Designing a nanobody against the RNA-binding protein KhpA

The target was KhpA, a small bacterial RNA-binding protein. Its binding site was a largely hydrophobic surface spanning two helices, one carrying L7, F10, L11, S14 and L15, the other A57, S60, F61 and A64.

Target sequence: MNNTESLLNFLTESLIDNKSKYRVNRLESDNNILYSIQVSKDDLGRVIGKGGKTANAIRSFIYACNRNGKKINIKFEEL

Starting nanobody: EVQLVESGGGLVQPGGSLRLSCAASGGTFSSRFVGWFRQAPGKEREFVAAINVRSGSTAYADSVKGRFTISADNSKNTAYLQMNSLKPEDTAVYYCAKLSSSGGIDWGQGTLVTVSS

Predicted structure:
Amino acid sequence: MNNTESLLNFLTESLIDNKSKYRVNRLESDNNILYSIQVSKDDLGRVIGKGGKTANAIRSFIYACNRNGKKINIKFEEL
Amino acid sequence: EVQLVESGGGLVQPGGSLRLSCAASGGTFSSRFVGWFRQAPGKEREFVAAINVRSGSTAYADSVKGRFTISADNSKNTAYLQMNSLKPEDTAVYYCAKLSSSGGIDWGQGTLVTVSS
């Protein structure tokens, strides 16, 4: 597990109640990394937050980690 | 609005130790997450360590595991980074950051750590 994924797991797991319905999928290309974060329906609202503010804060921490200059995209969705 | 002030940086020899502090002022210390990041000259900013100040759970970059320890004292609105077994590669400006109550990030101004003979 790389440093970016470790931080993402740490932030997301700290916000969710149902850890058994939590999965991170990583798709990497030459210039991009996509993290697909799947959580329970009830946890999705907590992770996104009002107006998307929580999700944007998570993205901001992750964007502070530059992995080989690749662009990082994060989406949050229901498992 | 919360202000973050880093302190504790300086010049240290390889193998030495430093303790960085990140003090929050001007508001209630209500953040769940505090993190340390660093940026060496000519390099991109990288993650160092993070703590969930409510649970005490931590995460570390692989390059610092076993050498650095993040902690927090909620009664003092302060997070700490204990840096042991320092290497020249740890030379960087170290920034603390926390999630604000509004969902954004509050950044400190940074403190310089130089590890050199």
């Amino acid at each position: 597990m790389n440093n970016t994924e470790s931080l993402l797991n740490f932030l997301t797991e700290s916000l969710i109640d149902n850890k058994s319905k939590y999965r991170v999928n990583r798709l990497e290309s030459d210039n991009n990394i996509l993290y697909s974060i799947q959580v329970s329906k009830d946890d999705l609202g907590r992770v996104i937050g009002k107006g998307g503010k929580t999700a944007n804060a998570i993205r901001s921490f992750i964007y502070a980690c530059n992995r080989n200059g690749k662009k990082i995209n994060i989406k949050f969705e229901e498992l | 609005e919360v202000q973050l002030v880093e302190s504790g940086g300086g010049l240290v020899q390889p193998g030495g130790s430093l303790r960085l502090s990140c003090a929050a002022s001007g508001g209630t210390f209500s953040s769940r997450f505090v993190g340390w990041f660093r940026q060496a000259p000519g390099k991109e900013r990288e993650f160092v360590a993070a703590i969930n100040v409510r649970s005490g759970s931590t995460a570390y970059a692989d390059s610092v595991k076993g050498r650095f320890t993040i902690s927090a004292d909620n009664s003092k609105n302060t997070a700490y980074l204990q840096m042991n077994s320092l290497k020249p590669e740890d030379t960087a400006v170290y920034y603390c950051a926390k999630l604000s109550s509004s969902g954004g990030i509050d950044w400190g101004q940074g403190t310089l750590v130089t590890v050199s003979s």

Residues were numbered sequentially along each chain, not by an antibody scheme. All structures and binding effects were computed rather than measured, and the predictions may be mistaken. Each trial was compared with the parent sequence, the best design up to that point.

Trial 1. The first changes were R32F, A50W, N52V and G103W. Binder A50 had rested against target F10 and N52 had hydrogen-bonded to target S14, while R32 and G103 only grazed the surface. The calculation strongly disfavored the set, and no reliable binding arrangement emerged. Crowding by tryptophan and loss of the hydrogen bond were plausible causes, but could not be separated.

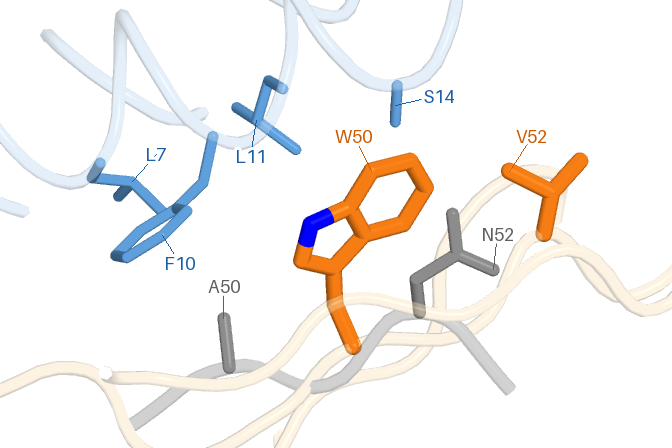
Binder changes A50W and N52V near target L7, F10, L11 and S14, with old side chains in gray, new ones in orange and target residues in blue. Throughout, dashed lines are the polar contacts of just the one model drawn; some don't hold up in repeat predictions, and the text doesn't count them.

Trial 2. Next came S57K, L99Y, G103F and I105V. Binder S57 had contacted target F10, L99 and I105 had flanked target F61, and G103 had made little contact. Predicted affinity was essentially unchanged, so the parent sequence stayed. Binder Y99 additionally reached target T54, but K57 sat near the like charge of target K19, and F47 lost target C65. Gains and losses may have cancelled.

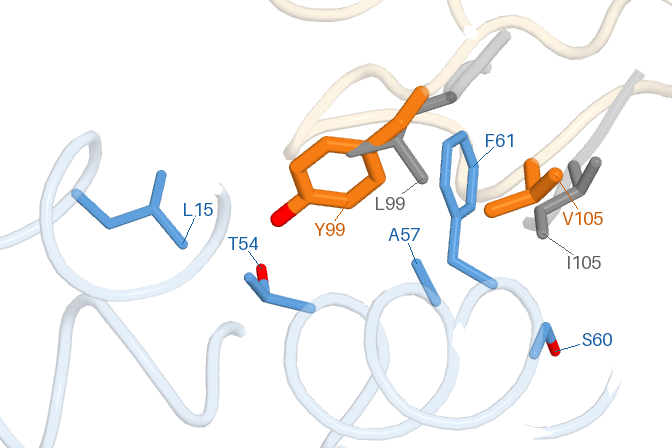
L99Y and I105V beside target A57, S60 and F61.

Trial 3. R32E, F33L, S57D and G103T were tried together. The phenylalanine at binder position 33, in CDR1, had covered target F10, L11, S14 and L15. This combination was expected to reduce affinity. Binder L33 no longer reached target L15, and D57 barely met target F10. Thinner cover of this hydrophobic patch may have outweighed new contacts elsewhere.

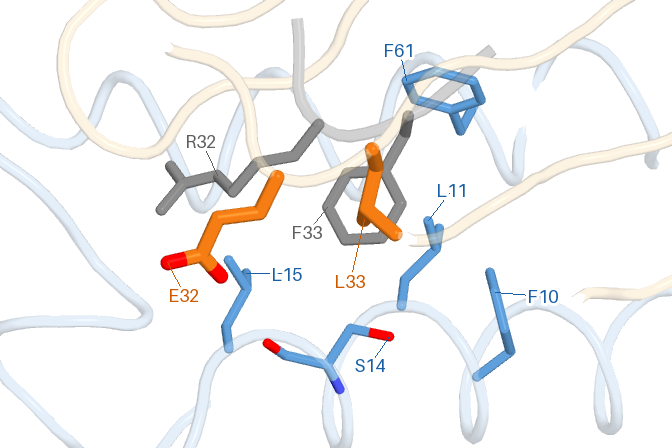
F33L and R32E with target F10, L11, S14 and L15.

Trial 4. A50S and G103S put serines where the binder had met target F10 and brushed target K53 and A57. Small as they were, the changes were heavily disfavored, and the complex could not be modelled with confidence. A hydroxyl may have suited the spot against F10 poorly, or CDR3 may have needed glycine's flexibility.

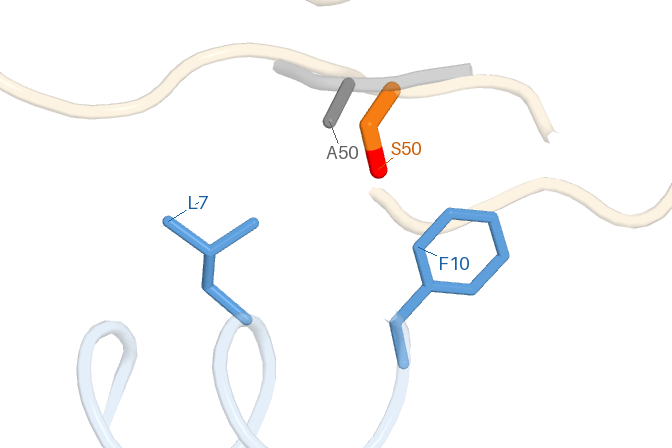
A50S near target L7 and F10.

Trial 5. This trial combined F33Y, S57N, S102G and G103T. Binder F33 and S57 had both contacted target F10, while the two CDR3 residues lay at the rim near target K53. A large drop in affinity was predicted. With no dependable model of the complex, the cost of burying tyrosine's hydroxyl remained only a guess.

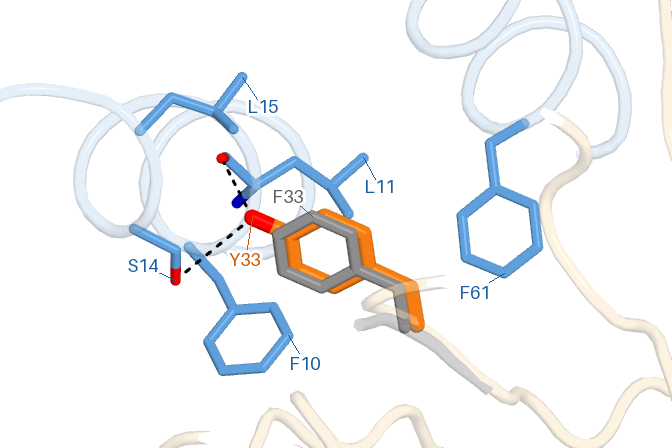
F33Y among target F10, L11, S14, L15 and F61.

Trial 6. F33H and I105V altered the binder's ring on the first helix and its contact with target S60 and F61. The calculation showed no real preference, and the parent sequence was kept. Binder V105 retained both contacts. H33 held target F10 and L11 and lost L15, perhaps compensating through its hydrogen bond to target S14.

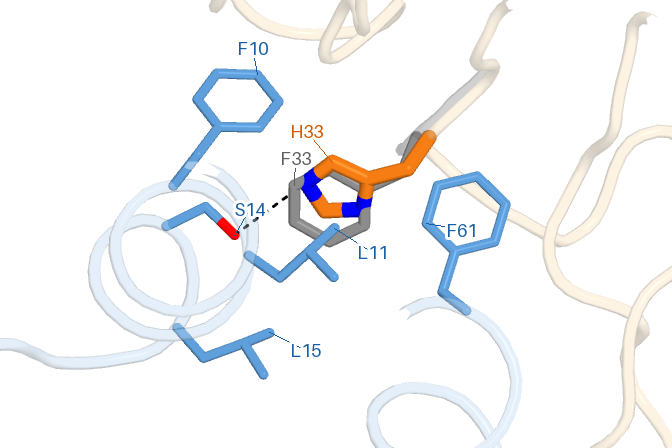
F33H facing target F10, L11, S14 and L15.

Trial 7. S57L and I105A replaced the binder's serine against target F10 and its isoleucine against target S60 and F61. The pair was expected to enhance affinity and became the parent sequence. Binder L57 only skimmed F10, and A105 kept F61 alone. Elsewhere, binder F37 gained target L7, A97 gained F61, and E44 hydrogen-bonded to the backbone of target R67. Less bulk at 105 may have let the nanobody settle closer, though neither change was tested alone.

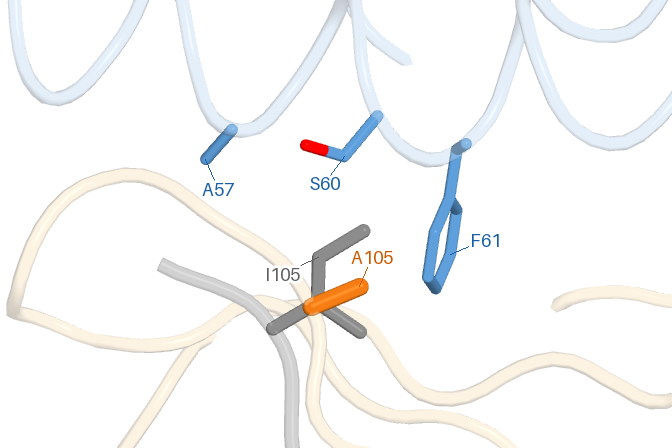
I105A beside target A57, S60 and F61.

Trial 8. The changes were G35T, N52P, L99T and S102R. Binder L99 had lain against target A57 and F61, and the other three positions made only glancing contacts. The calculation disfavored this set. Binder P52 contacted target F10 and S14, but T99 held only A57, R32 left target L15, and F33 traded F10 and S14 for F61. A weakened hold on the first helix was a possible cause.

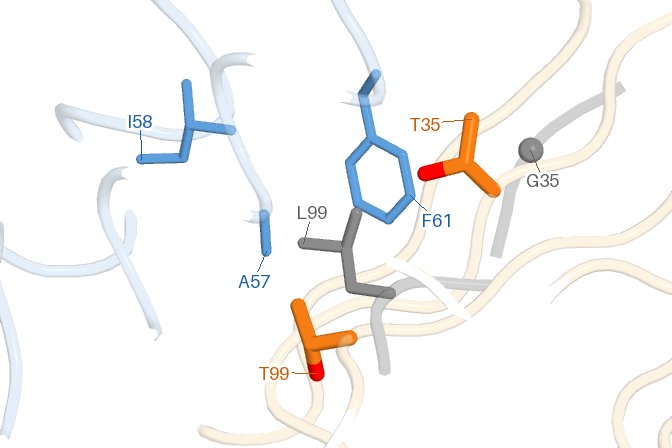
L99T and G35T near target A57, I58 and F61.

Trial 9. L99T was then tried alone, shortening the binder side chain that touched target A57 and F61. It was favored by the calculation and carried forward. Threonine kept both contacts, binder F33 gained target F61, and N52 regained its hydrogen bond to target S14, although F33 left S14 and binder F37 left target A64. The shorter side chain probably made room for F33 to bridge the helices. The previous setback therefore seemed to involve the accompanying changes.

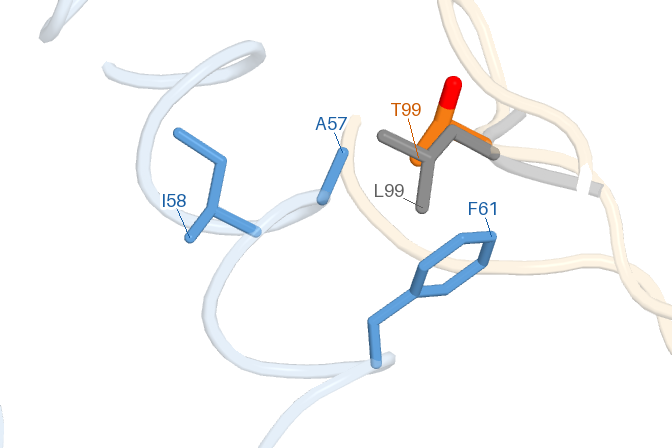
L99T with target A57, I58 and F61.

Trial 10. T58M changed a CDR2 residue that had scarcely touched target F10. Expected affinity held steady, and the change was not adopted. Methionine made no more contact than threonine, suggesting that the side chain mattered little to the interface.

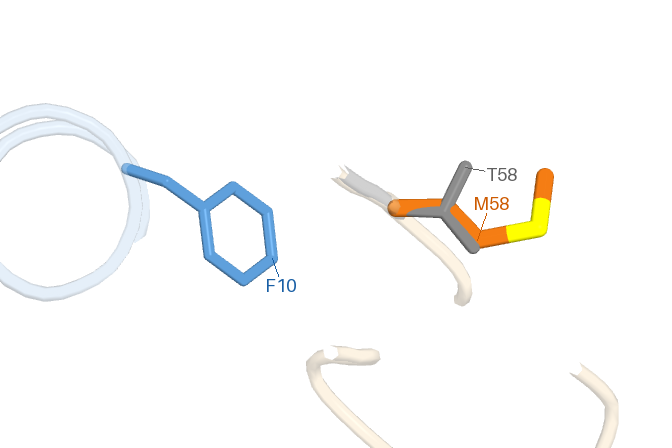
T58M near target F10.

Trial 11. R32L, V34L, S55N and S100T came as a group. Binder R32 had lain against target L15, V34 and S100 had grazed the second helix, and S55 had no stable contact. The calculation favored the group, and all four entered the parent sequence. Binder L32 kept L15 and N55 hydrogen-bonded to the backbone of target S14, while L34 and T100 stayed peripheral and binder D62 lost its bond to target N3. A nonpolar partner for L15 and the new hydrogen bond may both have helped.

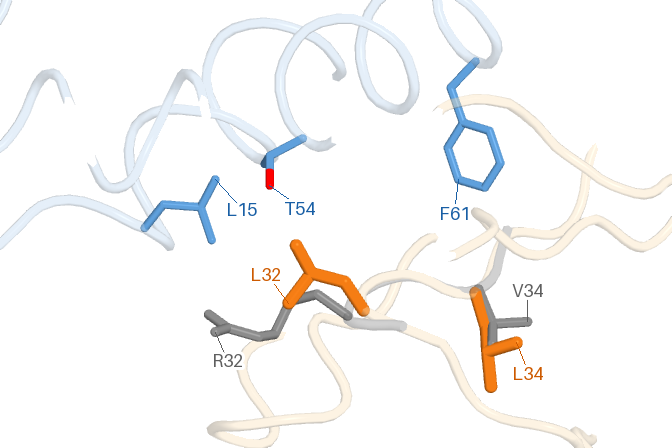
R32L and V34L with target L15, T54 and F61.

Trial 12. G103D added a charged side chain where the binder's glycine had brushed target K53, N56, A57 and S60. It was expected to reduce affinity. Aspartate hydrogen-bonded to target N56, and two more hydrogen bonds formed nearby, yet binder F33 lost target F10. The polar gains at the rim apparently did not repay the loss in the core.

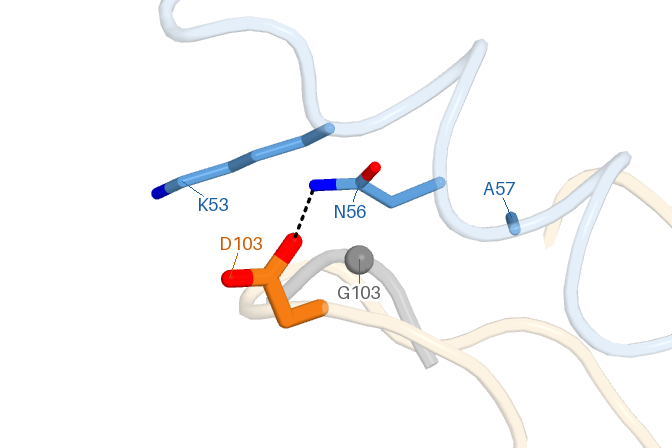
G103D beside target K53, N56 and A57.

Trial 13. L34A and A105V changed a binder residue barely touching target F61 and another resting against it. Predicted affinity fell. Binder V105 added target S60, and G103 formed a backbone hydrogen bond with target A57, but F33 again lost target F10. Either change could have shifted the nanobody.

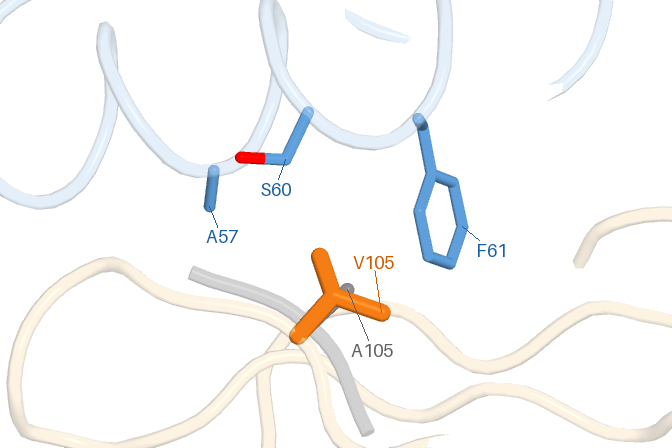
A105V against target A57, S60 and F61.

Trial 14. F33W, L34F, G35F and T99I enlarged four binder residues around target F61, with F33 also having covered F10, L11 and L15. The calculation was firmly against them. Binder W33 reached target I58 but left F10 and F61, and F35 occupied the space by target L7, L11 and F61. Binder L32 and L57 lost target L15 and F10, respectively, suggesting an overfilled interface.

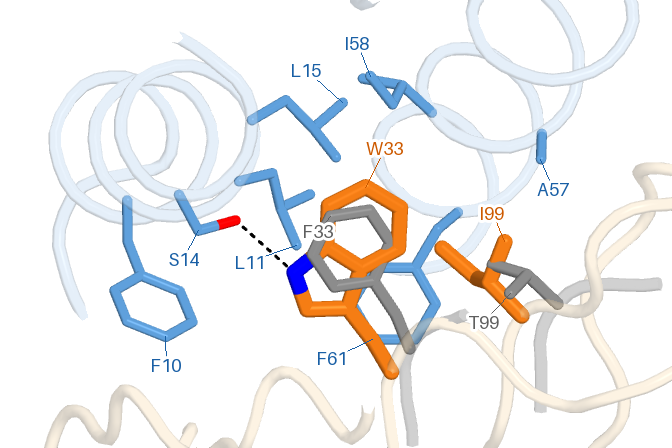
F33W and T99I amid target F10, L11, L15, I58 and F61.

Trial 15. F33I, T99E, S102I and G103I altered two binder contacts with target F61 and two rim positions near target K53. Affinity was expected to fall sharply, and no credible complex was obtained. Losing the aromatic ring and placing a charge against a nonpolar surface were both possible reasons.

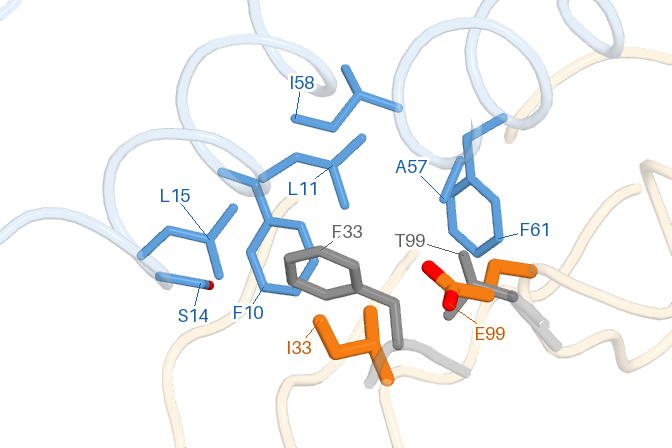
F33I and T99E near target F10, L15, A57 and F61.

Trial 16. S101A removed a binder hydroxyl at a position that hardly touched target K53. The calculation was indifferent, and the parent sequence stood. Alanine remained just as peripheral, so the hydroxyl probably contributed little.

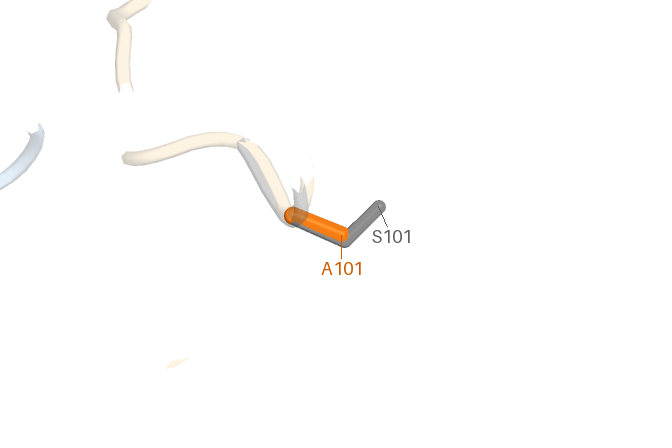
S101A, with no target residue close enough to be drawn.

The best design was that of trial 11, carrying R32L, V34L, S55N, S57L, L99T, S100T and I105A. It had a confidently modelled interface and was strongly favored over the starting nanobody.

Final sequence: EVQLVESGGGLVQPGGSLRLSCAASGGTFSSLFLGWFRQAPGKEREFVAAINVRNGLTAYADSVKGRFTISADNSKNTAYLQMNSLKPEDTAVYYCAKTTSSGGADWGQGTLVTVSS

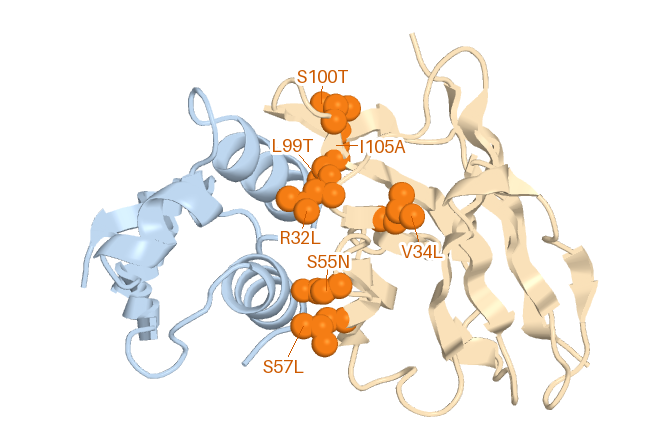
The final complex, with the target in pale blue, the binder in pale orange and side chains that differ from the start as orange spheres.

Overall, the predictions favored a snug hydrophobic fit around target F10 and F61. Binder F33 bridged both, with nonpolar A50, L57 and A59 against F10, compact A97, T99 and A105 against F61, and L32 on target L15. Framework residues F37, F47 and W107 extended the cover to target L7, A64 and C65. At the edges, binder N52 and N55 hydrogen-bonded to target S14, and E44 and E46 to target N68 and N3.

The calculations argued against aspartate at binder position 103 and, less directly because changes came in groups, against replacing A50 or crowding positions 33 to 35. Above all, they favored keeping binder F33 on target F10, since every variant seen to lose that contact was disfavored, even when it gained hydrogen bonds.